# Mutating an antibody Fv against a DUF3253 domain-containing protein

Target, a DUF3253 domain-containing protein from a Solirubrobacterales bacterium (possibly a single domain of it): MATHSYIEAGIEEIVRVLRGSRVLTRQRLDEALNASDWPDGMFEAALRRAVEQGRVRRLQDGLLEIGSDEWV

Starting Fv: VH: EVQLLESGGGLVQPGGSLRLSCAASGFTFNRNNMGWVRQAPGKGLEWVSSIYNIDGITYYADSVKGRFTISRDNSKNTLYLQMNSLRAEDTAVYYCAKFPKPFSKDNGGYWGQGTLVTVSS VL: DIQMTQSPSSLSASVGDRVTITCRASQYIRYSLNWYQQKPGKAPKLLIYSADFLESGVPSRFSGSGSGTDFTLTISSLQPEDFATYYCQQVYRYPYTFGQGTKVEIK

In silico complex, binder last:
């Protein structure tokens, strides 16, 4: 039946960490998710899509923040 | 083979304390999120607490917040739950859990066999 | 908090039957739903994560589906070792609440 893509699952993992932590450096996010274990390019694609969707916001100095609609 | 072995359960009076331990093997402990889930006799599962692989990130159920402290010692591959001010409603089997971390090398979810905590006068 | 409601609370079935268990979340949780199996006196075992991803080593007769608020665990042909209690758990936001469980018994 319908399955969500690996990219969609990756987005959920990124958002889950940020929903708890609110704001992390990119380095701390990578560490929390073991990003180096992910298939090549997948972590970057998932993060880019999460930002495009407004689920994650890029801040100054490389910080990543949970999107306002995800914070509740 | 992933193994999680809980210890430290037992009979304790209300207001008492216990420290639960969980010895972990078969995966890279310091790269994984861990937690405790409990099950009162004849009841369903209740999440208690989680601790992430990065420093300072812990979460607690409202029913235990302020009384229980989750911690880990990555050098000993051991998870702990310090339980203070115990109440009768804390009586349960306490399971140590490794939570799934999709796309990581150690992505599976696993549970120990549990340790019984009985809080009774 | 997000409440998880399972249906049915119990069912009786025969070996070979197709079994369907549902789980409903009180809030939208996208795909953030796990399924567990627990046999009497044993620890729970993860079957499905992210609504429809099968955990390694779990037989292919188990499958998950759904998104949003309505989720289903299906056992395509029930086997003797599948008689157990099944739980869903949302992992969308803390506290990561469980459903009340569905007991699958021999008819």
């Amino acid at each position: 039946m319908a399955t969500h893509s690996y990219i969609e699952a990756g987005i959920e993992e990124i958002v889950r960490v940020l929903r708890g932590s609110r704001v992390l450096t990119r380095q701390r996010l990578d560490e929390a998710l073991n990003a180096s274990d992910w298939p090549d390019g997948m972590f970057e694609a998932a993060l880019r899509r999460a930002v495009e969707q407004g689920r994650v916001r890029r801040l100054q100095d490389g910080l990543l923040e949970i999107g306002s609609d995800e914070w509740v | 083979e992933v193994q999680l072995l809980e210890s430290g359960g037992g009979l304790v009076q209300p207001g008492g304390s216990l420290r639960l331990s969980c010895a972990a093997s078969g995966f890279t402990f310091n790269r994984n999120n861990m937690g405790w889930v409990r099950q009162a006799p004849g009841k369903g599962l209740e999440w208690v607490s989680s601790i992430y692989n990065i420093d300072g990130i812990t979460y607690y159920a409202d029913s235990v917040k302020g009384r229980f402290t989750i911690s880990r010692d990555n050098s000993k591959n051991t998870l702990y739950l310090q339980m203070n001010s115990l109440r009768a409603e804390d009586t349960a089997v306490y399971y140590c859990a490794k939570f799934p971390k999709p796309f990581s090398k150690d992505n599976g979810g696993y549970w120990g066999q549990g340790t019984l905590v009985t809080v009774s006068s | 908090d997000i409440q998880m409601t399972q249906s049915p609370s119990s069912l009786s079935a025969s070996v070979g039957d197709r079994v369907t268990i549902t789980c409903r979340a009180s809030q939208y949780i996208r795909y953030s739903l796990n399924w567990y199996q627990q046999k009497p006196g044993k620890a729970p075992k993860l079957l499905i994560y992210s609504a429809d991803f099968l955990e390694s080593g779990v037989p292919s007769r188990f499958s998950g589906s759904g998104s949003g608020t309505d989720f289903t665990l299906t056992i395509s042909s029930l086997q003797p070792e599948d008689f157990a209690t099944y739980y869903c758990q949302q992992v969308y936001r803390y506290p990561y609440t469980f459903g009340q469980g569905t007991k699958v018994e021999i008819k």

## The site

The site is mostly helical. Heavy CDR-H3 sets Phe103 among target Tyr6, Ala9, Gly10, Trp38 and Met42, and runs past the target loop carrying Asn34 and Asp37. Heavy CDR-H2 covers the target surface from Val17 to Ala32, while the light chain meets the target's N-terminal end and its Glu12, Arg16 and Arg19.

Binder residues are labelled heavy or light, and numbering is sequential along each chain. Each step mutates the template, the best design so far. All structures and binding outcomes here are computed predictions, not measurements.

## CDR-H2 and CDR-L1 at the edges

Step 1 combines heavy aspartate 55 to serine with light tyrosine 31 to arginine. In silico, this variant's affinity falls far below the template's. In the template, heavy Asp55 grazes target Arg28 and light Tyr31 rests against target His4. The variant cannot be placed reliably on the target, so there are no new contacts to read. Both mutations make the binder more positive, which may suit an arginine-rich site poorly, but this step cannot separate them. Neither is kept.

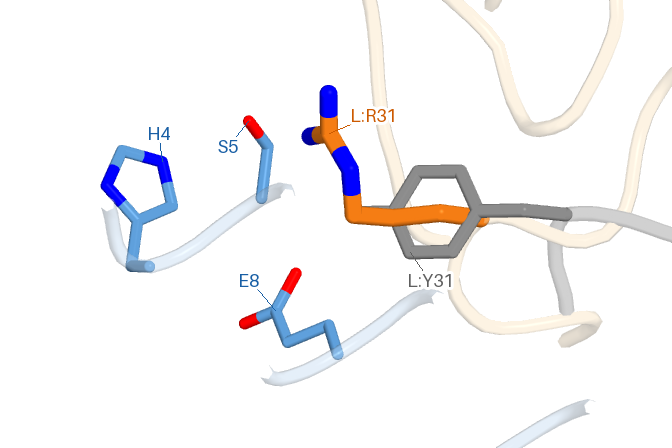
Light tyrosine 31 to arginine beside target His4, Ser5 and Glu8, with the old side chain in gray, the new one in orange and target residues in blue. These views use one predicted model apiece and draw its polar contacts as dashes; only those that persist from model to model count as bonds in the text.

## CDR-H3 and the Trp38 pocket

Step 2, the substitution of heavy phenylalanine 103 to tyrosine, is predicted to reduce affinity for the target. The phenylalanine ring fills a largely nonpolar pocket. Tyrosine stays there and hydrogen bonds to the backbone of target Tyr6, but trades contact with target Ala9 for Pro39, and heavy Ser104 stops packing against target Asn34. The new bond probably does not repay the cost of burying a hydroxyl and shifting the ring. Phenylalanine stays.

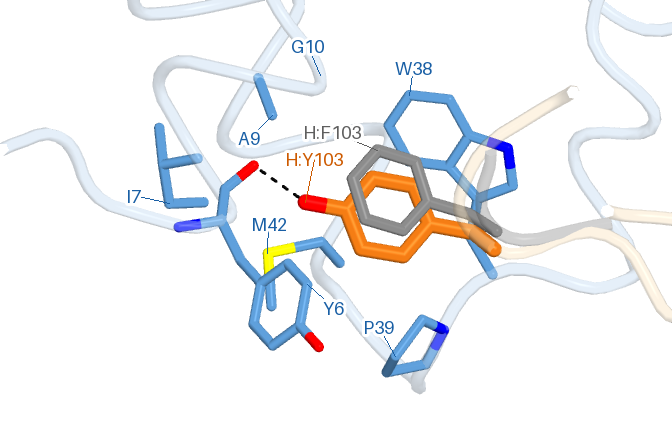
Heavy phenylalanine 103 to tyrosine among target Tyr6, Ala9, Gly10, Trp38, Pro39 and Met42.

## The light chain along the first helix

In step 3, light valine 91 to aspartate is predicted to leave the Fv about as good a binder as the template. The backbone hydrogen bond to target Arg16 persists, and the carboxylate adds a salt bridge to the same residue. Charged groups must shed water to pair, which may cancel the gain. The template keeps valine.

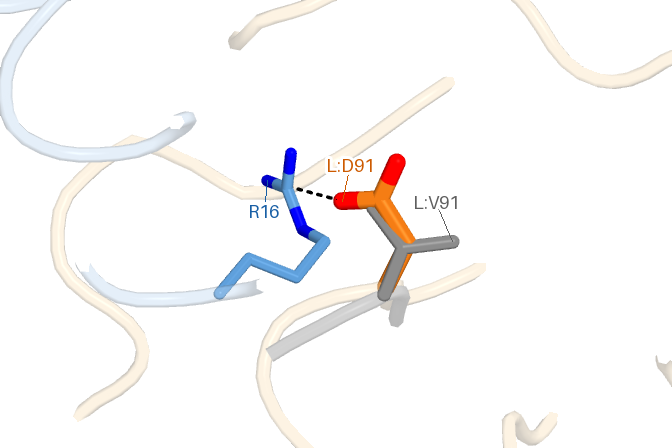
Light valine 91 to aspartate next to target Arg16.

Step 4 is light tyrosine 31 to arginine alone, and its computed annotation is affinity-neutral. The ring's contact with target His4 gives way to a faint touch on target Ser5 and Glu8. Light Phe53 also leaves target His4, and heavy Tyr59 leaves target Gly20, so these contacts look dispensable. By inference, the loss in step 1 comes from replacing heavy Asp55, or from the combination. The mutation is not adopted.

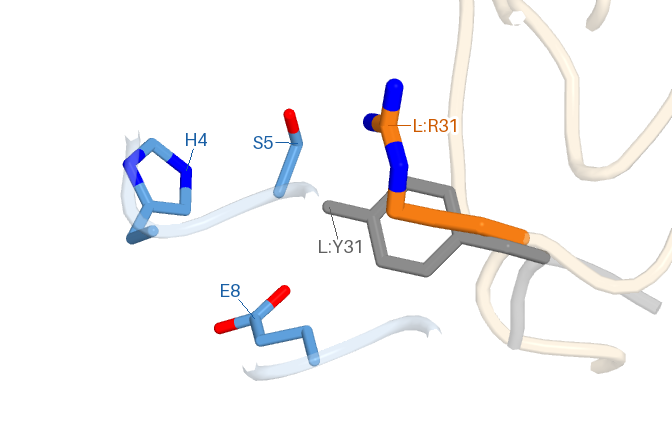
Light tyrosine 31 to arginine with target His4, Ser5 and Glu8.

## CDR-H3 and its light chain neighbours

The thing to know about step 5, heavy proline 102 to glycine with light arginine 93 to isoleucine, is that it greatly weakens the modelled interaction. In the template, heavy Pro102 lies against target Glu13. Light Arg93 touches target Val72 and hydrogen bonds to the backbone of target Glu70, though it sits near the like charge of target Arg19. No dependable bound structure emerges for the variant. Glycine may loosen the loop that presents heavy Phe103, but either mutation could be responsible, and both are dropped.

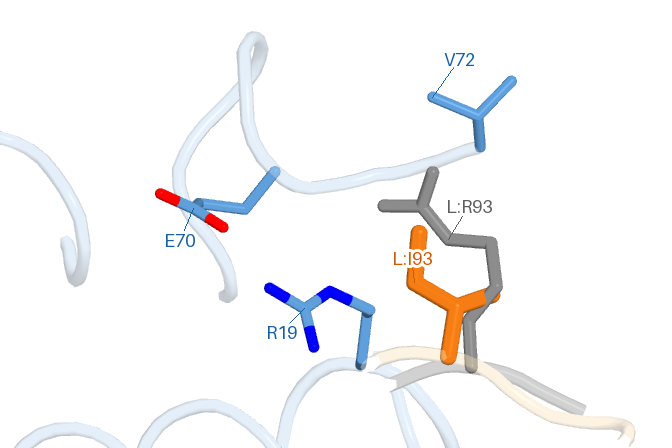
Light arginine 93 to isoleucine near target Arg19, Glu70 and Val72.

Step 6 changes heavy serine 104 to alanine, and in silico affinity declines relative to the template. Serine hydrogen bonds to target Asn34 and Asp37 and fits snugly against the former, whereas alanine hardly reaches either. Light Ser32 also loses its hydrogen bond to target Arg16. Giving up the hold on this target loop is the likely cost, and serine stays.

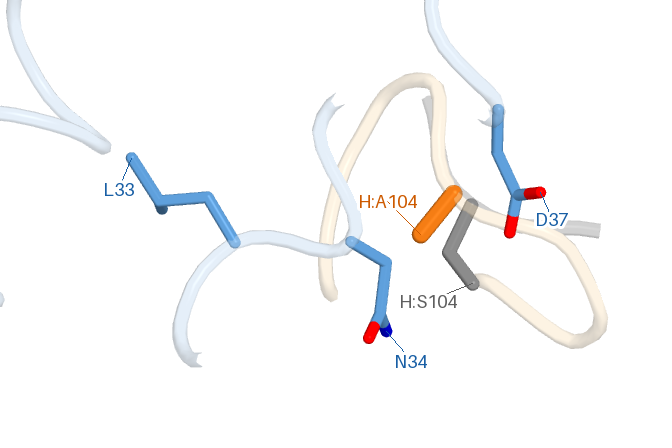
Heavy serine 104 to alanine beside target Leu33, Asn34 and Asp37.

The substitutions in step 7, heavy phenylalanine 103 to methionine and light serine 32 to tryptophan, sharply reduce predicted affinity. They remove both the ring in the target's Trp38 pocket and a hydroxyl bonded to target Arg16, and the resulting complex is too uncertain to interpret. Flexible methionine may fill the pocket less well, or tryptophan may be too bulky for a serine's space. The template stands.

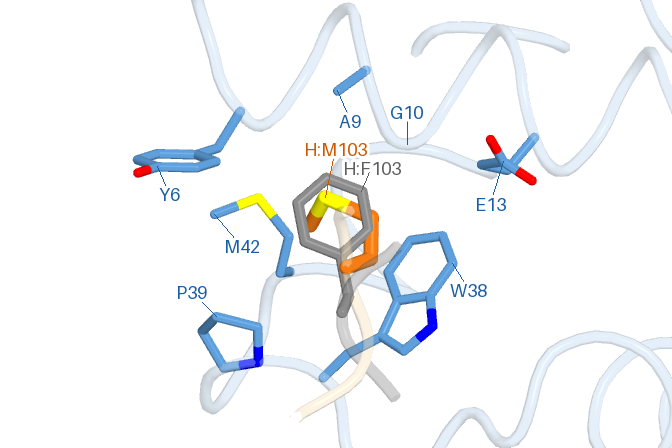
Heavy phenylalanine 103 to methionine among target Tyr6, Ala9, Gly10, Trp38 and Met42.

In step 8, heavy serine 104 to threonine with light valine 91 to threonine is expected to leave binding essentially unchanged. Heavy Thr104 lacks serine's hydrogen bonds but, unlike alanine, stays in close contact with target Asn34 and Asp37. Light Thr91 keeps the backbone bond to target Arg16 and adds one from its side chain. Packing may stand in for hydrogen bonding at heavy position 104, or the two mutations may offset each other. Neither is carried forward.

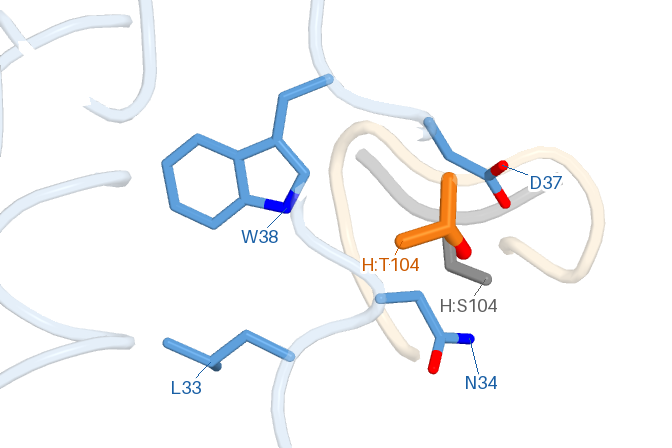
Heavy serine 104 to threonine beside target Leu33, Asn34, Asp37 and Trp38.

## The surface around Arg16, Arg19 and Arg28

Step 9 pairs heavy tyrosine 52 to leucine with heavy isoleucine 57 to valine, and the prediction marks the pair as affinity-enhancing. Heavy Tyr52 leans on target Val17, while leucine makes no lasting target contact. Heavy Ile57 skims target Ser21, and valine skims both that residue and target Arg28. These contacts do not explain the gain, and neither mutation can be credited alone. Both enter the template.

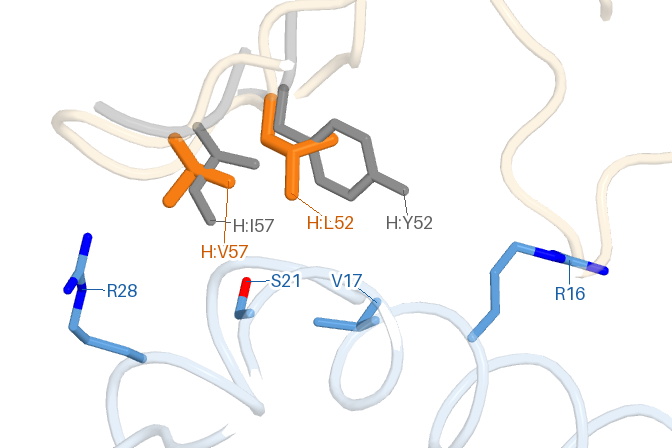
Heavy isoleucine 57 to valine and heavy tyrosine 52 to leucine, with target Arg16, Val17, Ser21 and Arg28.

What matters about step 10, heavy asparagine 33 to aspartate with light arginine 93 to leucine, is that it strengthens the predicted interaction. Light Leu93 gives up the hydrogen bond to target Glu70, but lies against target Arg19 and Val72 without placing a positive charge there. Heavy position 33 has no persistent contact before or after this step.

Other contacts shift too. Heavy Asp55 gains a hydrogen bond to target Ser21, heavy Asn53 moves its bond from the backbone of target Glu31 to that of Ala32, and heavy Ile54 leaves target Glu31. Heavy Arg31 now bonds to target Asn34 through its side chain instead of its backbone. Both mutations make the binder less positive, so a better charge match is a plausible shared explanation. Both join the template.

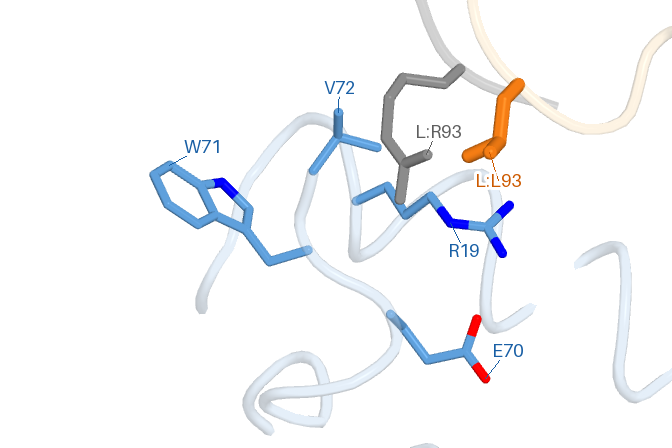
Light arginine 93 to leucine near target Arg19, Glu70, Trp71 and Val72.

## CDR-H3 from tip to base

Step 11 takes heavy isoleucine 54 to proline and heavy phenylalanine 103 to alanine. Computed affinity drops steeply relative to the template. Heavy Pro54 retains contact with target Arg28 and Ala32 and adds Leu24. Heavy Ala103 gains a backbone hydrogen bond to target Glu13, but reaches only Trp38 of the target's pocket. Heavy Pro102 picks up target Ala9, while heavy Ser104 lets go of target Asn34 and heavy Asn53 loses its bond to target Ala32. The emptied pocket is the likeliest cause, although proline may also distort CDR-H2. The pair is discarded.

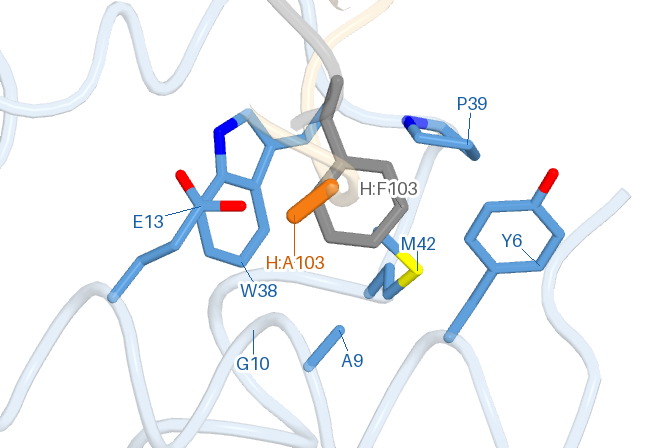
Heavy phenylalanine 103 to alanine among target Tyr6, Ala9, Glu13, Trp38, Pro39 and Met42.

Step 12's double substitution, heavy proline 102 to aspartate and heavy phenylalanine 103 to proline, is predicted to cut affinity severely. The original pair covers target Glu13 and the pocket, and the variant has no trustworthy docked position. An acid near target Glu13, the missing ring and a relocated backbone constraint could all contribute. The template is unchanged.

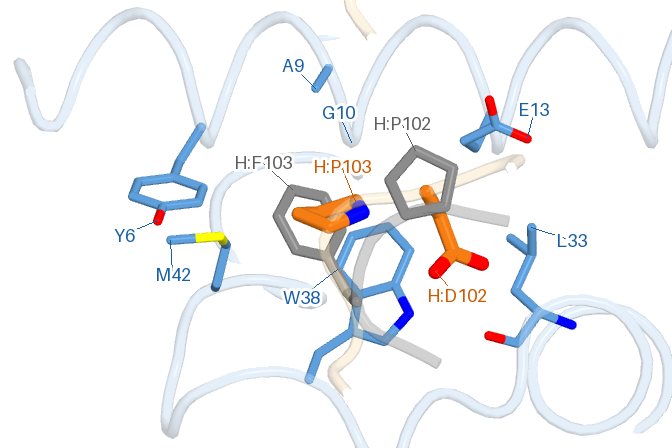
Heavy phenylalanine 103 to proline and heavy proline 102 to aspartate, with target Tyr6, Ala9, Glu13, Leu33, Trp38 and Met42.

In step 13, heavy phenylalanine 99 to glutamate is predicted to make the Fv a better binder than the template. Neither side chain holds a contact with the target. Elsewhere, heavy Arg31 regains its backbone bond to target Asn34 and heavy Phe103 loses touch with target Pro39, small changes that leave the gain largely unexplained. Longer-range attraction to the target's arginines or a subtly altered loop shape is possible. Glutamate goes into the template.

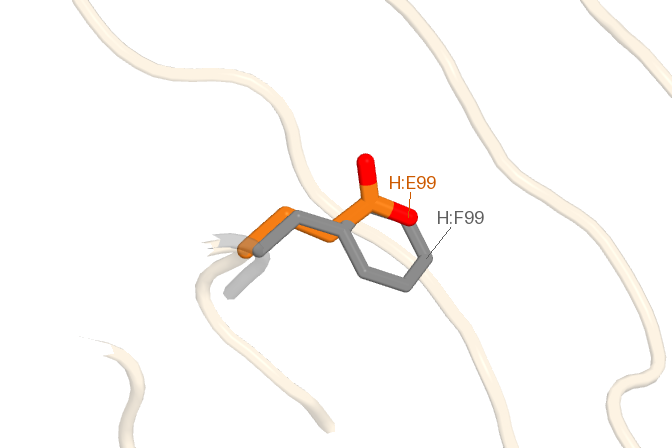
Heavy phenylalanine 99 to glutamate, with no target residue near enough to be drawn.

## CDR-L2 and the target's N-terminus

Step 14, light aspartate 52 to glutamate, is annotated in silico as affinity-neutral. Aspartate only brushes target Met1. The longer glutamate lies along target Ala2, Thr3 and His4 and hydrogen bonds to the latter two. Light Ser50 also bonds to target His4, while light Phe53 loses contact with target Ala9. Chain ends are often mobile, so ordering this one may cost as much as the new contacts return. Aspartate stays.

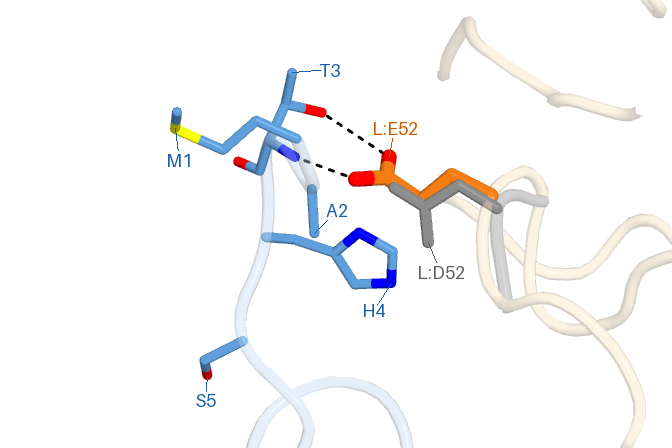
Light aspartate 52 to glutamate along target Met1, Ala2, Thr3, His4 and Ser5.

## CDR-H3 and CDR-L3 near Ala32 and Arg19

The main point of step 15, heavy lysine 101 to threonine with light leucine 93 to threonine, is that it weakens the modelled interaction. Heavy Lys101, although near the positive target Arg16, hydrogen bonds to the backbone of target Ala32 and rests on target Leu33. Threonine there merely grazes target Glu13 and Arg16. Light Thr93 loses leucine's packing on target Arg19 and scarcely meets target Val72, and heavy Ser104 loses its bond to target Asn34. The shorter side chains seem to sacrifice more than relieving the repulsion gains. Neither is kept.

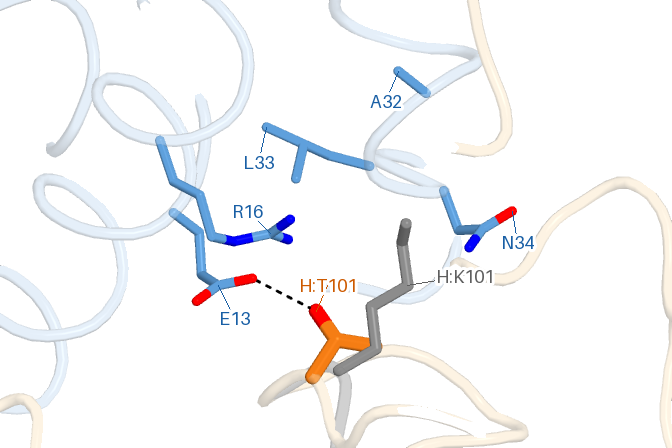
Heavy lysine 101 to threonine near target Glu13, Arg16, Ala32, Leu33 and Asn34.

## The whole interface

The best design is the template from step 13: VH: EVQLLESGGGLVQPGGSLRLSCAASGFTFNRNDMGWVRQAPGKGLEWVSSILNIDGVTYYADSVKGRFTISRDNSKNTLYLQMNSLRAEDTAVYYCAKEPKPFSKDNGGYWGQGTLVTVSS VL: DIQMTQSPSSLSASVGDRVTITCRASQYIRYSLNWYQQKPGKAPKLLIYSADFLESGVPSRFSGSGSGTDFTLTISSLQPEDFATYYCQQVYLYPYTFGQGTKVEIK

It carries heavy Asp33, Leu52, Val57 and Glu99 and light Leu93, and is predicted to bind far better than the starting Fv. Its interface is modelled with confidence. In this complex, heavy Asp33 forms a salt bridge with target Arg16, a contact not evident when it is introduced, and heavy Asp55 forms another with target Arg28.

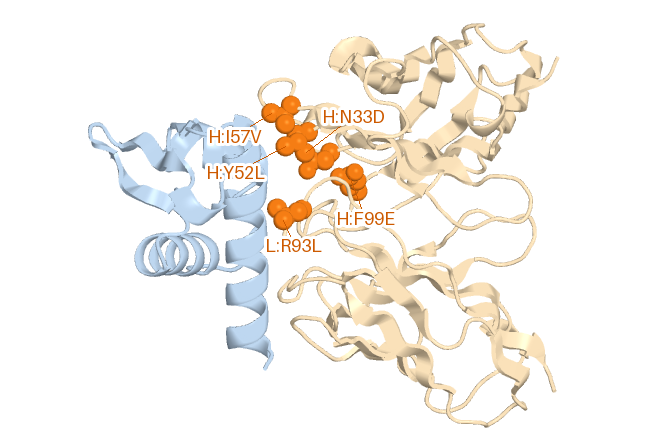
The whole final complex, with the target pale blue, the binder pale orange and the side chains that differ from the start as orange spheres.

## What the site wants from a binder

The predictions favor phenylalanine at heavy 103, in the pocket lined by target Tyr6, Trp38 and Met42. Even tyrosine fares worse, and every pair of mutations that removes the ring or heavy Pro102 fares far worse. Heavy position 104 appears to need a small side chain that still engages target Asn34 and Asp37, either serine or perhaps threonine. The reach of heavy Lys101 to target Ala32 and Leu33 also looks worth preserving.

Around the target's arginines, the predictions favor a less positive binder, with acids at heavy 33, 55 and 99 and leucine at light 93, although only heavy Glu99 is tested alone. They also favor heavy Leu52 and Val57 as a pair. Extra polar contacts from light 91 to target Arg16, or from light 52 to the target's N-terminus, bring no clear predicted gain. The changes to avoid are those that empty the pocket or put a hydroxyl in it, alter the backbone at the tip of CDR-H3, or shorten the side chains holding the target from Ala32 to Asp37.